Minibinder design against cytochrome C

The site on this cytochrome C poses a mixed chemical problem. An extended loop exposes hydrophobic side chains alongside backbone groups that need hydrogen-bond partners, while a nearby helical patch combines glycine and proline with basic residues. A binder, here 69 residues long, has to cover the nonpolar surfaces without stranding polar groups. All structures and binding outcomes below come from computation, and none has been measured.

Target sequence: MRTTVFLFCFFICLASCKEQTEIAKTEKEPLIMVEQSEMALLMNEMFAFNESIKQQIKEGKLHNVYPEHFNKIHTAVLTDPTDRNAAFKKDAQHFLDAQKSLFEVTSTEELKTYYNNAVNACISCHEVTCVGPIPRIKKLFIK

Starting binder: MSEEKREELYDFIDDDLKKLEDKSPEERAEIAKKIMEKKGITLEDFVELLNQYQPNPNLSYEIAKELLK

Co-folded model of the target and the binder:
Amino acid sequence: MRTTVFLFCFFICLASCKEQTEIAKTEKEPLIMVEQSEMALLMNEMFAFNESIKQQIKEGKLHNVYPEHFNKIHTAVLTDPTDRNAAFKKDAQHFLDAQKSLFEVTSTEELKTYYNNAVNACISCHEVTCVGPIPRIKKLFIK
Amino acid sequence: MSEEKREELYDFIDDDLKKLEDKSPEERAEIAKKIMEKKGITLEDFVELLNQYQPNPNLSYEIAKELLK
């Protein structure tokens, strides 16, 4: 009896914390879009920009310069502030350097290689931070 | 959400929704809803992907918001 009560208290606590009531496929009538963080909005901007760059490279010429506001990757508010650790800072800077190098290339034959290096830098950071969008980021590669 | 489901949703975003950029918000939502029904994509899964897995195109968020009205 007392052992059972002990185990049930532990499970009840877990049940309270989890979406077991939400697991129930009994979804609430209203679905809600959550507000995006400053970092999430910046990531959306980076993705859209590189989609445009992919198309420009396929057409043989860049029409942009390096977007200086991408440097905000080092200051943008994250949903979980503890995610901004030493590895994050290193990977973020590696991405910025790779992105910037693309716009310093003078040969059109090298554009694809430098672009794909920047996409690899996106993936490297995401592999240790947030793996969920990696399948979408991989779509940026120029074959 | 499984990787396979995420890939299915990303294909929907990139191949189906992207083509709707030139349409009105209402037309986008109507067409997207029909495609989702045909492909078996639920609004719940679409919203879950946008809430939990960034980055995504701004157009996908606009369409999801219209569908939720």

At the start, binder helix 1 lies along the target's G132 to K139 stretch, and helices 3 and 4 cover the target loop from L31 to Q36. The binder loop joining those two helices sits by the target's A40 and N44. Swaps always refer to the binder, and each variant is built on the working design, the best one so far.

1. P57Q+Y61Q changes a loop proline that grazes the target's R136 and a helix 4 tyrosine that rests on its M33 and Q36, hydrogen-bonding to the latter. Relative to the working design, the pair makes the predicted interaction weaker and is dropped. The variant has no reliable modelled placement. Losing the aromatic cover over M33 is a plausible cause, but so is loosening the loop.

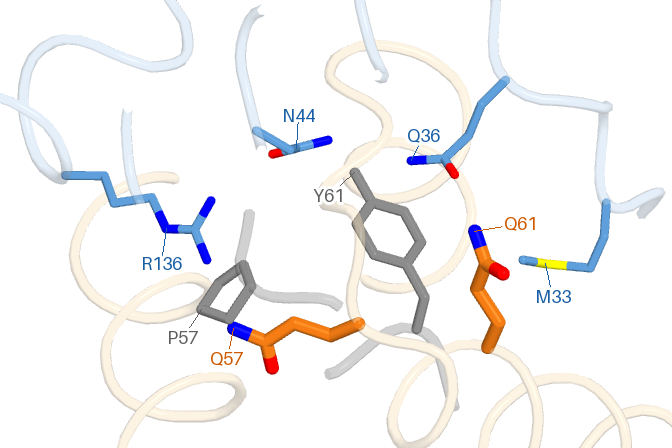
P57Q+Y61Q beside target M33, Q36, N44 and R136, with old side chains gray, new ones orange and target residues blue. Throughout, dashed lines are the polar contacts of just the one model drawn; the description keeps to bonds found in a majority of the models.

2. P55K replaces a loop proline nestled against the target's M43, N44, F47 and P133. The swap greatly weakens predicted binding and is discarded. No dependable binding geometry emerges, probably because a long, charged side chain suits this largely nonpolar recess poorly.

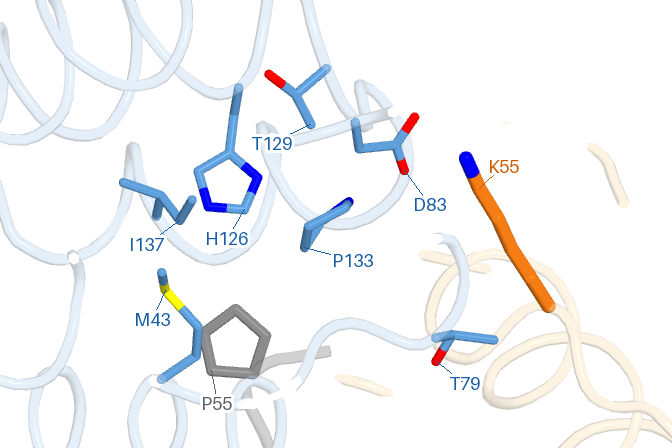
P55K laid onto the earlier design's pose, with target residues including M43, H126, T129 and P133.

3. E8Q+N56G alters a helix 1 glutamate with no lasting target contact and a loop asparagine whose backbone hydrogen-bonds to the target's N44. Carrying both, the binder is predicted to bind more strongly, and this becomes the working design. Q8 stays out of contact, while the G56 backbone keeps the N44 bond and also reaches the target's R136. Binder P55 draws away from the target's M43 and N44. Glycine may let the loop settle more comfortably, though neither swap is tested alone.

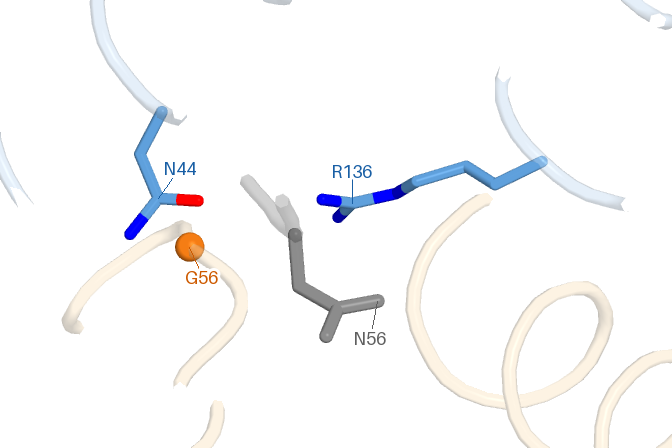
N56G with target N44 and R136.

4. E7D+E44Q shortens a helix 1 residue that leans on the target's P135 and neutralizes a helix 3 residue that pairs with its K28 and touches L31. Binding is expected to decrease, so the working design stands. D7 hardly reaches P135, and Q44 keeps the L31 contact without the salt bridge. Either loss could account for the decline.

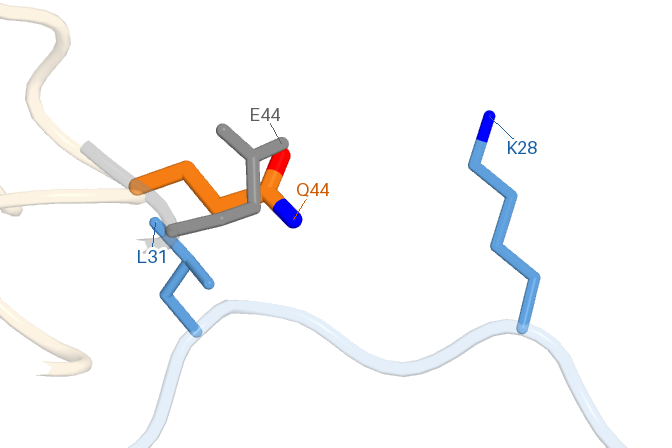
E44Q with target K28 and L31.

5. Q52E+P55A changes a helix 3 glutamine with no persistent target contact and the loop proline, which now only brushes the target's Q36, N44 and R136. Versus the working design, this variant is predicted to be the weaker binder and is set aside. A55 rests on the target's P133, and E52 finds no partner. Binder G56 loses its bond to the target's R136, and binder D14 sits near the target's like-charged E51. These shifts may contribute, but cannot be assigned to either swap.

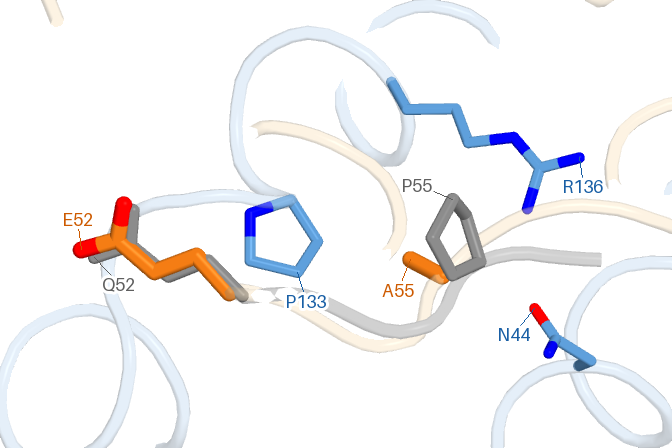
Q52E+P55A with target N44, P133 and R136.

6. Y10W+N51D changes a helix 1 tyrosine lying on the target's G132, P133 and R136, and a helix 3 asparagine that touches M33 and V34 and hydrogen-bonds to the I32 and V34 backbone. The pair makes the modelled interaction much weaker and is not kept. W10 still covers P133 and R136 and bonds to the G132 backbone, but binder R6 loses its own bond there. D51 gives up the backbone bonds and merely skims the target's L31. Aspartate lacks asparagine's donor NH2, a likely cost, although the larger ring may also contribute.

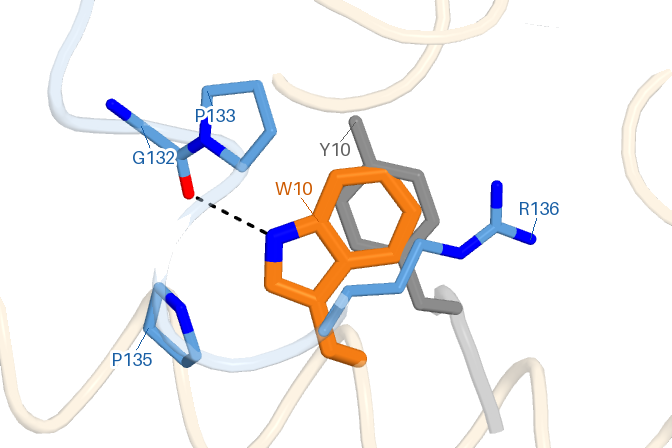
Y10W with target G132, P133, P135 and R136.

7. P55A+N58D revisits the proline, with its faint contacts to the target's Q36, N44 and R136, and changes a helix 4 asparagine that just reaches Q36. The combination strengthens predicted binding and becomes the working design. A55 again rests on the target's P133, while D58 has no stable contact. New hydrogen bonds link binder R6 to the target's V131 backbone, the Y10 backbone to K139, and Y61 to Q36. Since P55A also appears in variant 5, the accompanying swap evidently matters. Aspartate may stabilize the start of helix 4, but that is an inference.

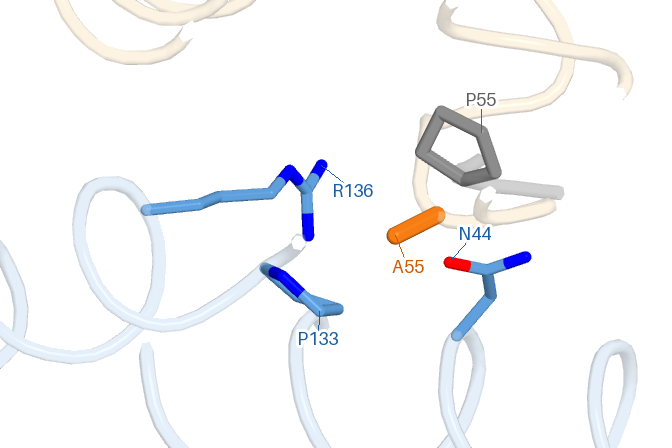
P55A with target N44, P133 and R136.

8. A55I+K65N enlarges the alanine on the target's P133 and shortens a helix 4 lysine lying against its M33. With these swaps, the binder is predicted to bind far more weakly, and the working design is retained. N65 still touches M33. I55 leaves P133 for R136 and bonds through its backbone to the target's Q36, while binder R6 loses its hold on the V131 and G132 backbone. The branched side chain may be too bulky, though K65N could share responsibility.

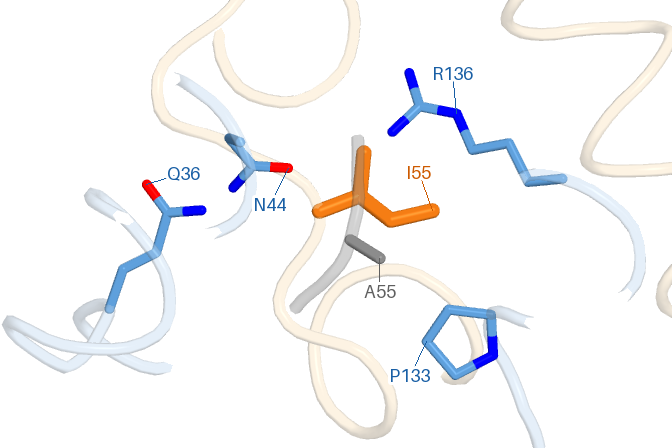
A55I with target Q36, N44, P133 and R136.

9. Y10P replaces the tyrosine that covers the target's P133 and R136 and bonds through its backbone to K139. Binding is expected to fall sharply, so Y10 stays. The complex cannot be modelled with confidence. Proline removes the aromatic surface and probably distorts helix 1 as well.

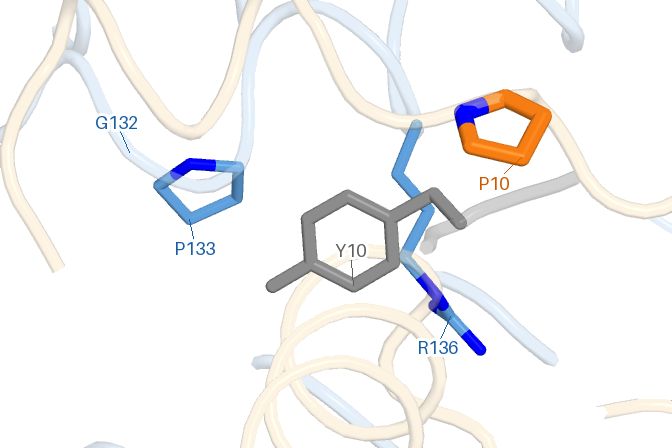
Y10P laid onto the earlier design's pose, with target G132, P133 and R136.

10. D11E lengthens a helix 1 aspartate that forms a salt bridge with the target's K139. The variant is predicted to be about as good a binder as the working design, which remains in place. E11 makes only glancing contact with K139, while binder E7 regains contact with the target's P135. The salt bridge may be worth little, or the recovered packing may offset its loss.

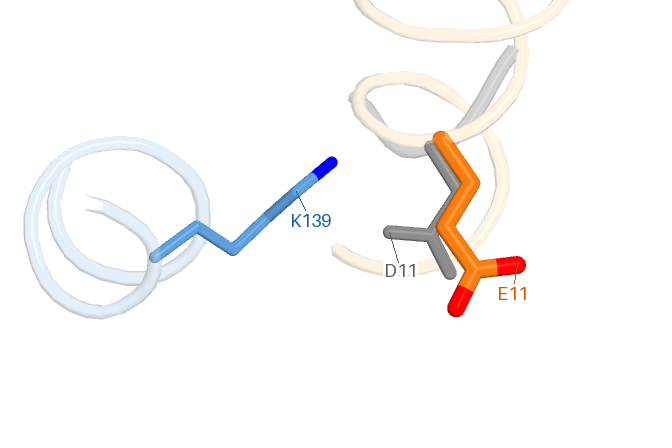
D11E with target K139.

11. M1R+N51L changes the first residue, which scarcely meets the target's E19, and the asparagine bonded to its I32 and V34 backbone. Relative to the working design, the predicted interaction is much weaker, and neither swap is kept. The binder's position becomes uncertain. Leucine resembles asparagine in size but has no side-chain hydrogen-bonding groups, making it the likelier cause.

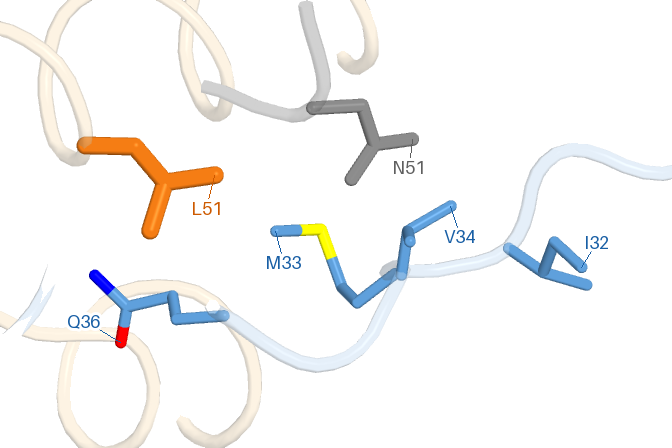
N51L laid onto the earlier design's pose, with target I32, M33, V34 and Q36.

12. D14N+N51Q neutralizes a helix 1 aspartate that pairs with the target's R136 and K139 but lies near its acidic E51. It also lengthens the asparagine that holds the I32 and V34 backbone. The pair severely weakens computed binding and is dropped. No trustworthy arrangement is found. Glutamine may put its amide out of register with the target loop, and the loss of D14's charge could matter too.

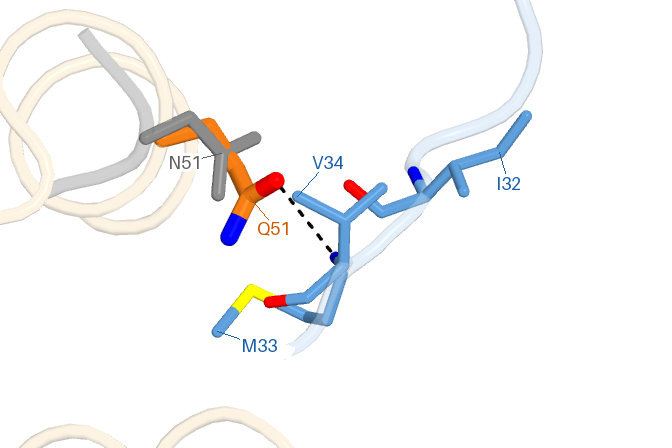
N51Q with target I32, M33 and V34.

13. A55G removes the methyl group resting on the target's P133. Carrying this swap, the binder is predicted to bind more weakly, so A55 stays. G55 only grazes the target's N44, and binder Q54 trades its backbone bond to N44 for a hydrogen bond to the target's T79. The methyl probably supplies useful packing and restrains the loop.

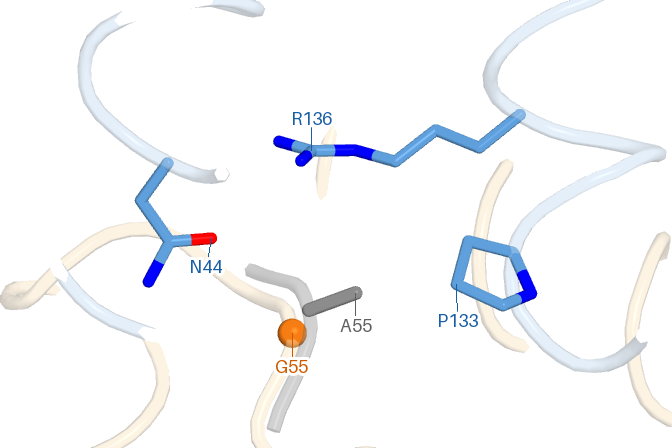
A55G with target N44, P133 and R136.

14. L9M changes a helix 1 leucine that makes no sustained contact with the target. Binding is expected to increase, and the variant becomes the working design. M9 also stays clear of the target, but binder E3 gains a salt bridge to the target's K138, and R6 settles against P135. The effect appears indirect, perhaps through a small adjustment in how helix 1 sits.

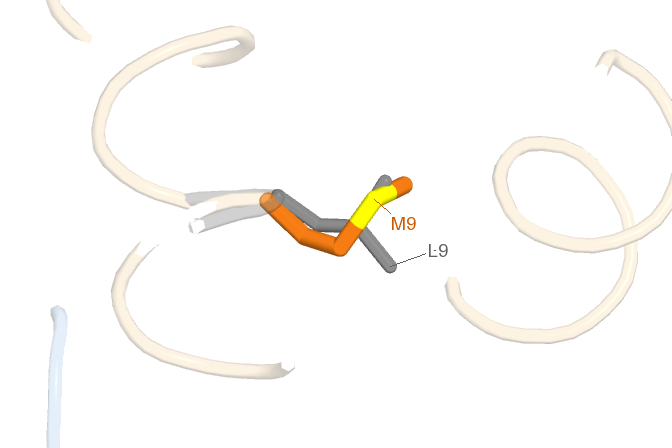
L9M, with no target residue close enough to be drawn.

15. D11Y+K18R changes the helix 1 residues that form salt bridges with the target's K139 and E51, respectively. Versus the working design, this is expected to be the weaker binder, and it is not adopted. Y11 lies against K139 without a charge pair, R18 keeps the bridge to E51, and binder D14 picks up K139. Losing an acid near the basic patch may hurt, but variant 10 tolerates losing the bridge itself, so the contacts leave the cause open.

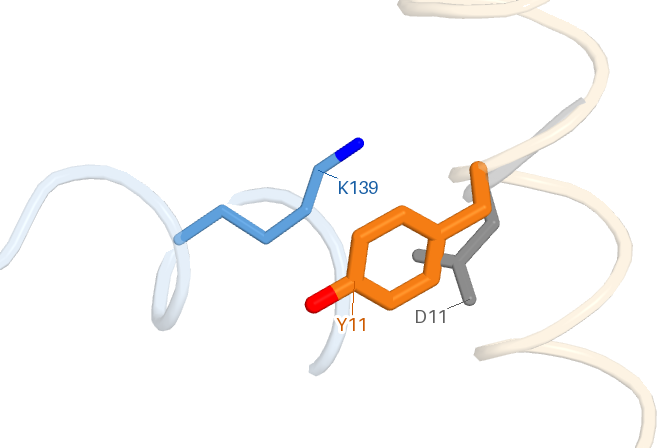
D11Y with target K139.

16. Y10F+N51M removes the hydroxyl from the tyrosine on the target's P133 and R136 and replaces the asparagine bonded to its I32 and V34 backbone. The pair makes the predicted interaction much weaker and is discarded. The model gives no convincing placement. Methionine cannot reproduce the amide's bonds, which fits the other swaps at binder position 51, though the missing hydroxyl may also count.

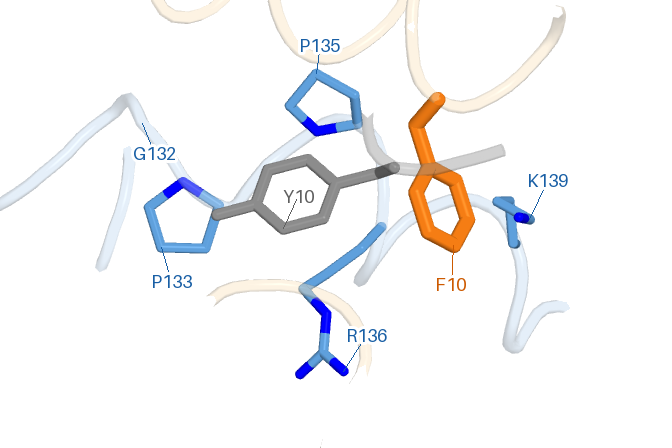
Y10F laid onto the earlier design's pose, with target G132, P133, P135, R136 and K139.

The best design overall is variant 14, which carries E8Q+L9M+P55A+N56G+N58D. It is predicted to bind far better than the start, with a confidently modelled interface.

Final binder: MSEEKREQMYDFIDDDLKKLEDKSPEERAEIAKKIMEKKGITLEDFVELLNQYQAGPDLSYEIAKELLK

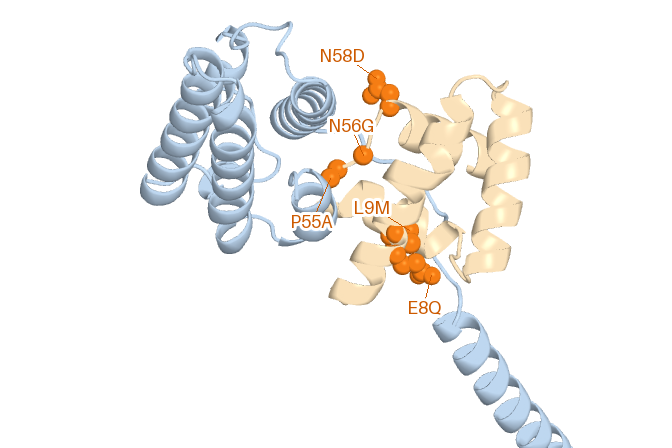
The whole final complex, with the target pale blue, the binder pale orange and side chains that differ from the start as orange spheres.

Against this target, the predictions favor asparagine at binder position 51, where a short amide meets the target's I32 and V34 backbone. Every replacement comes with a large predicted loss, although each is paired with another swap. Around it, binder L43, V47, L50, Y61 and L68 provide nonpolar cover for the target's L31 and M33.

On helix 1, the predictions favor keeping Y10 over the target's P133 and R136, with R6 bonded to the V131 and G132 backbone. Binder acids E3, D11, D14 and D15 complement the target's R136, K138 and K139, and binder K18 pairs with its E51. Position 11 accepts either acid.

In the binder loop, the favored arrangement is a small nonpolar side chain at 55, against the target's P133, followed by glycine at 56, whose backbone bonds to N44. Q8, M9 and D58 belong to improved variants without steadily touching the target, so positions outside the interface deserve attention too. The predictions argue against proline at 10, against lysine, glycine and probably bulky branched residues at 55, and against altering the length or chemistry of N51.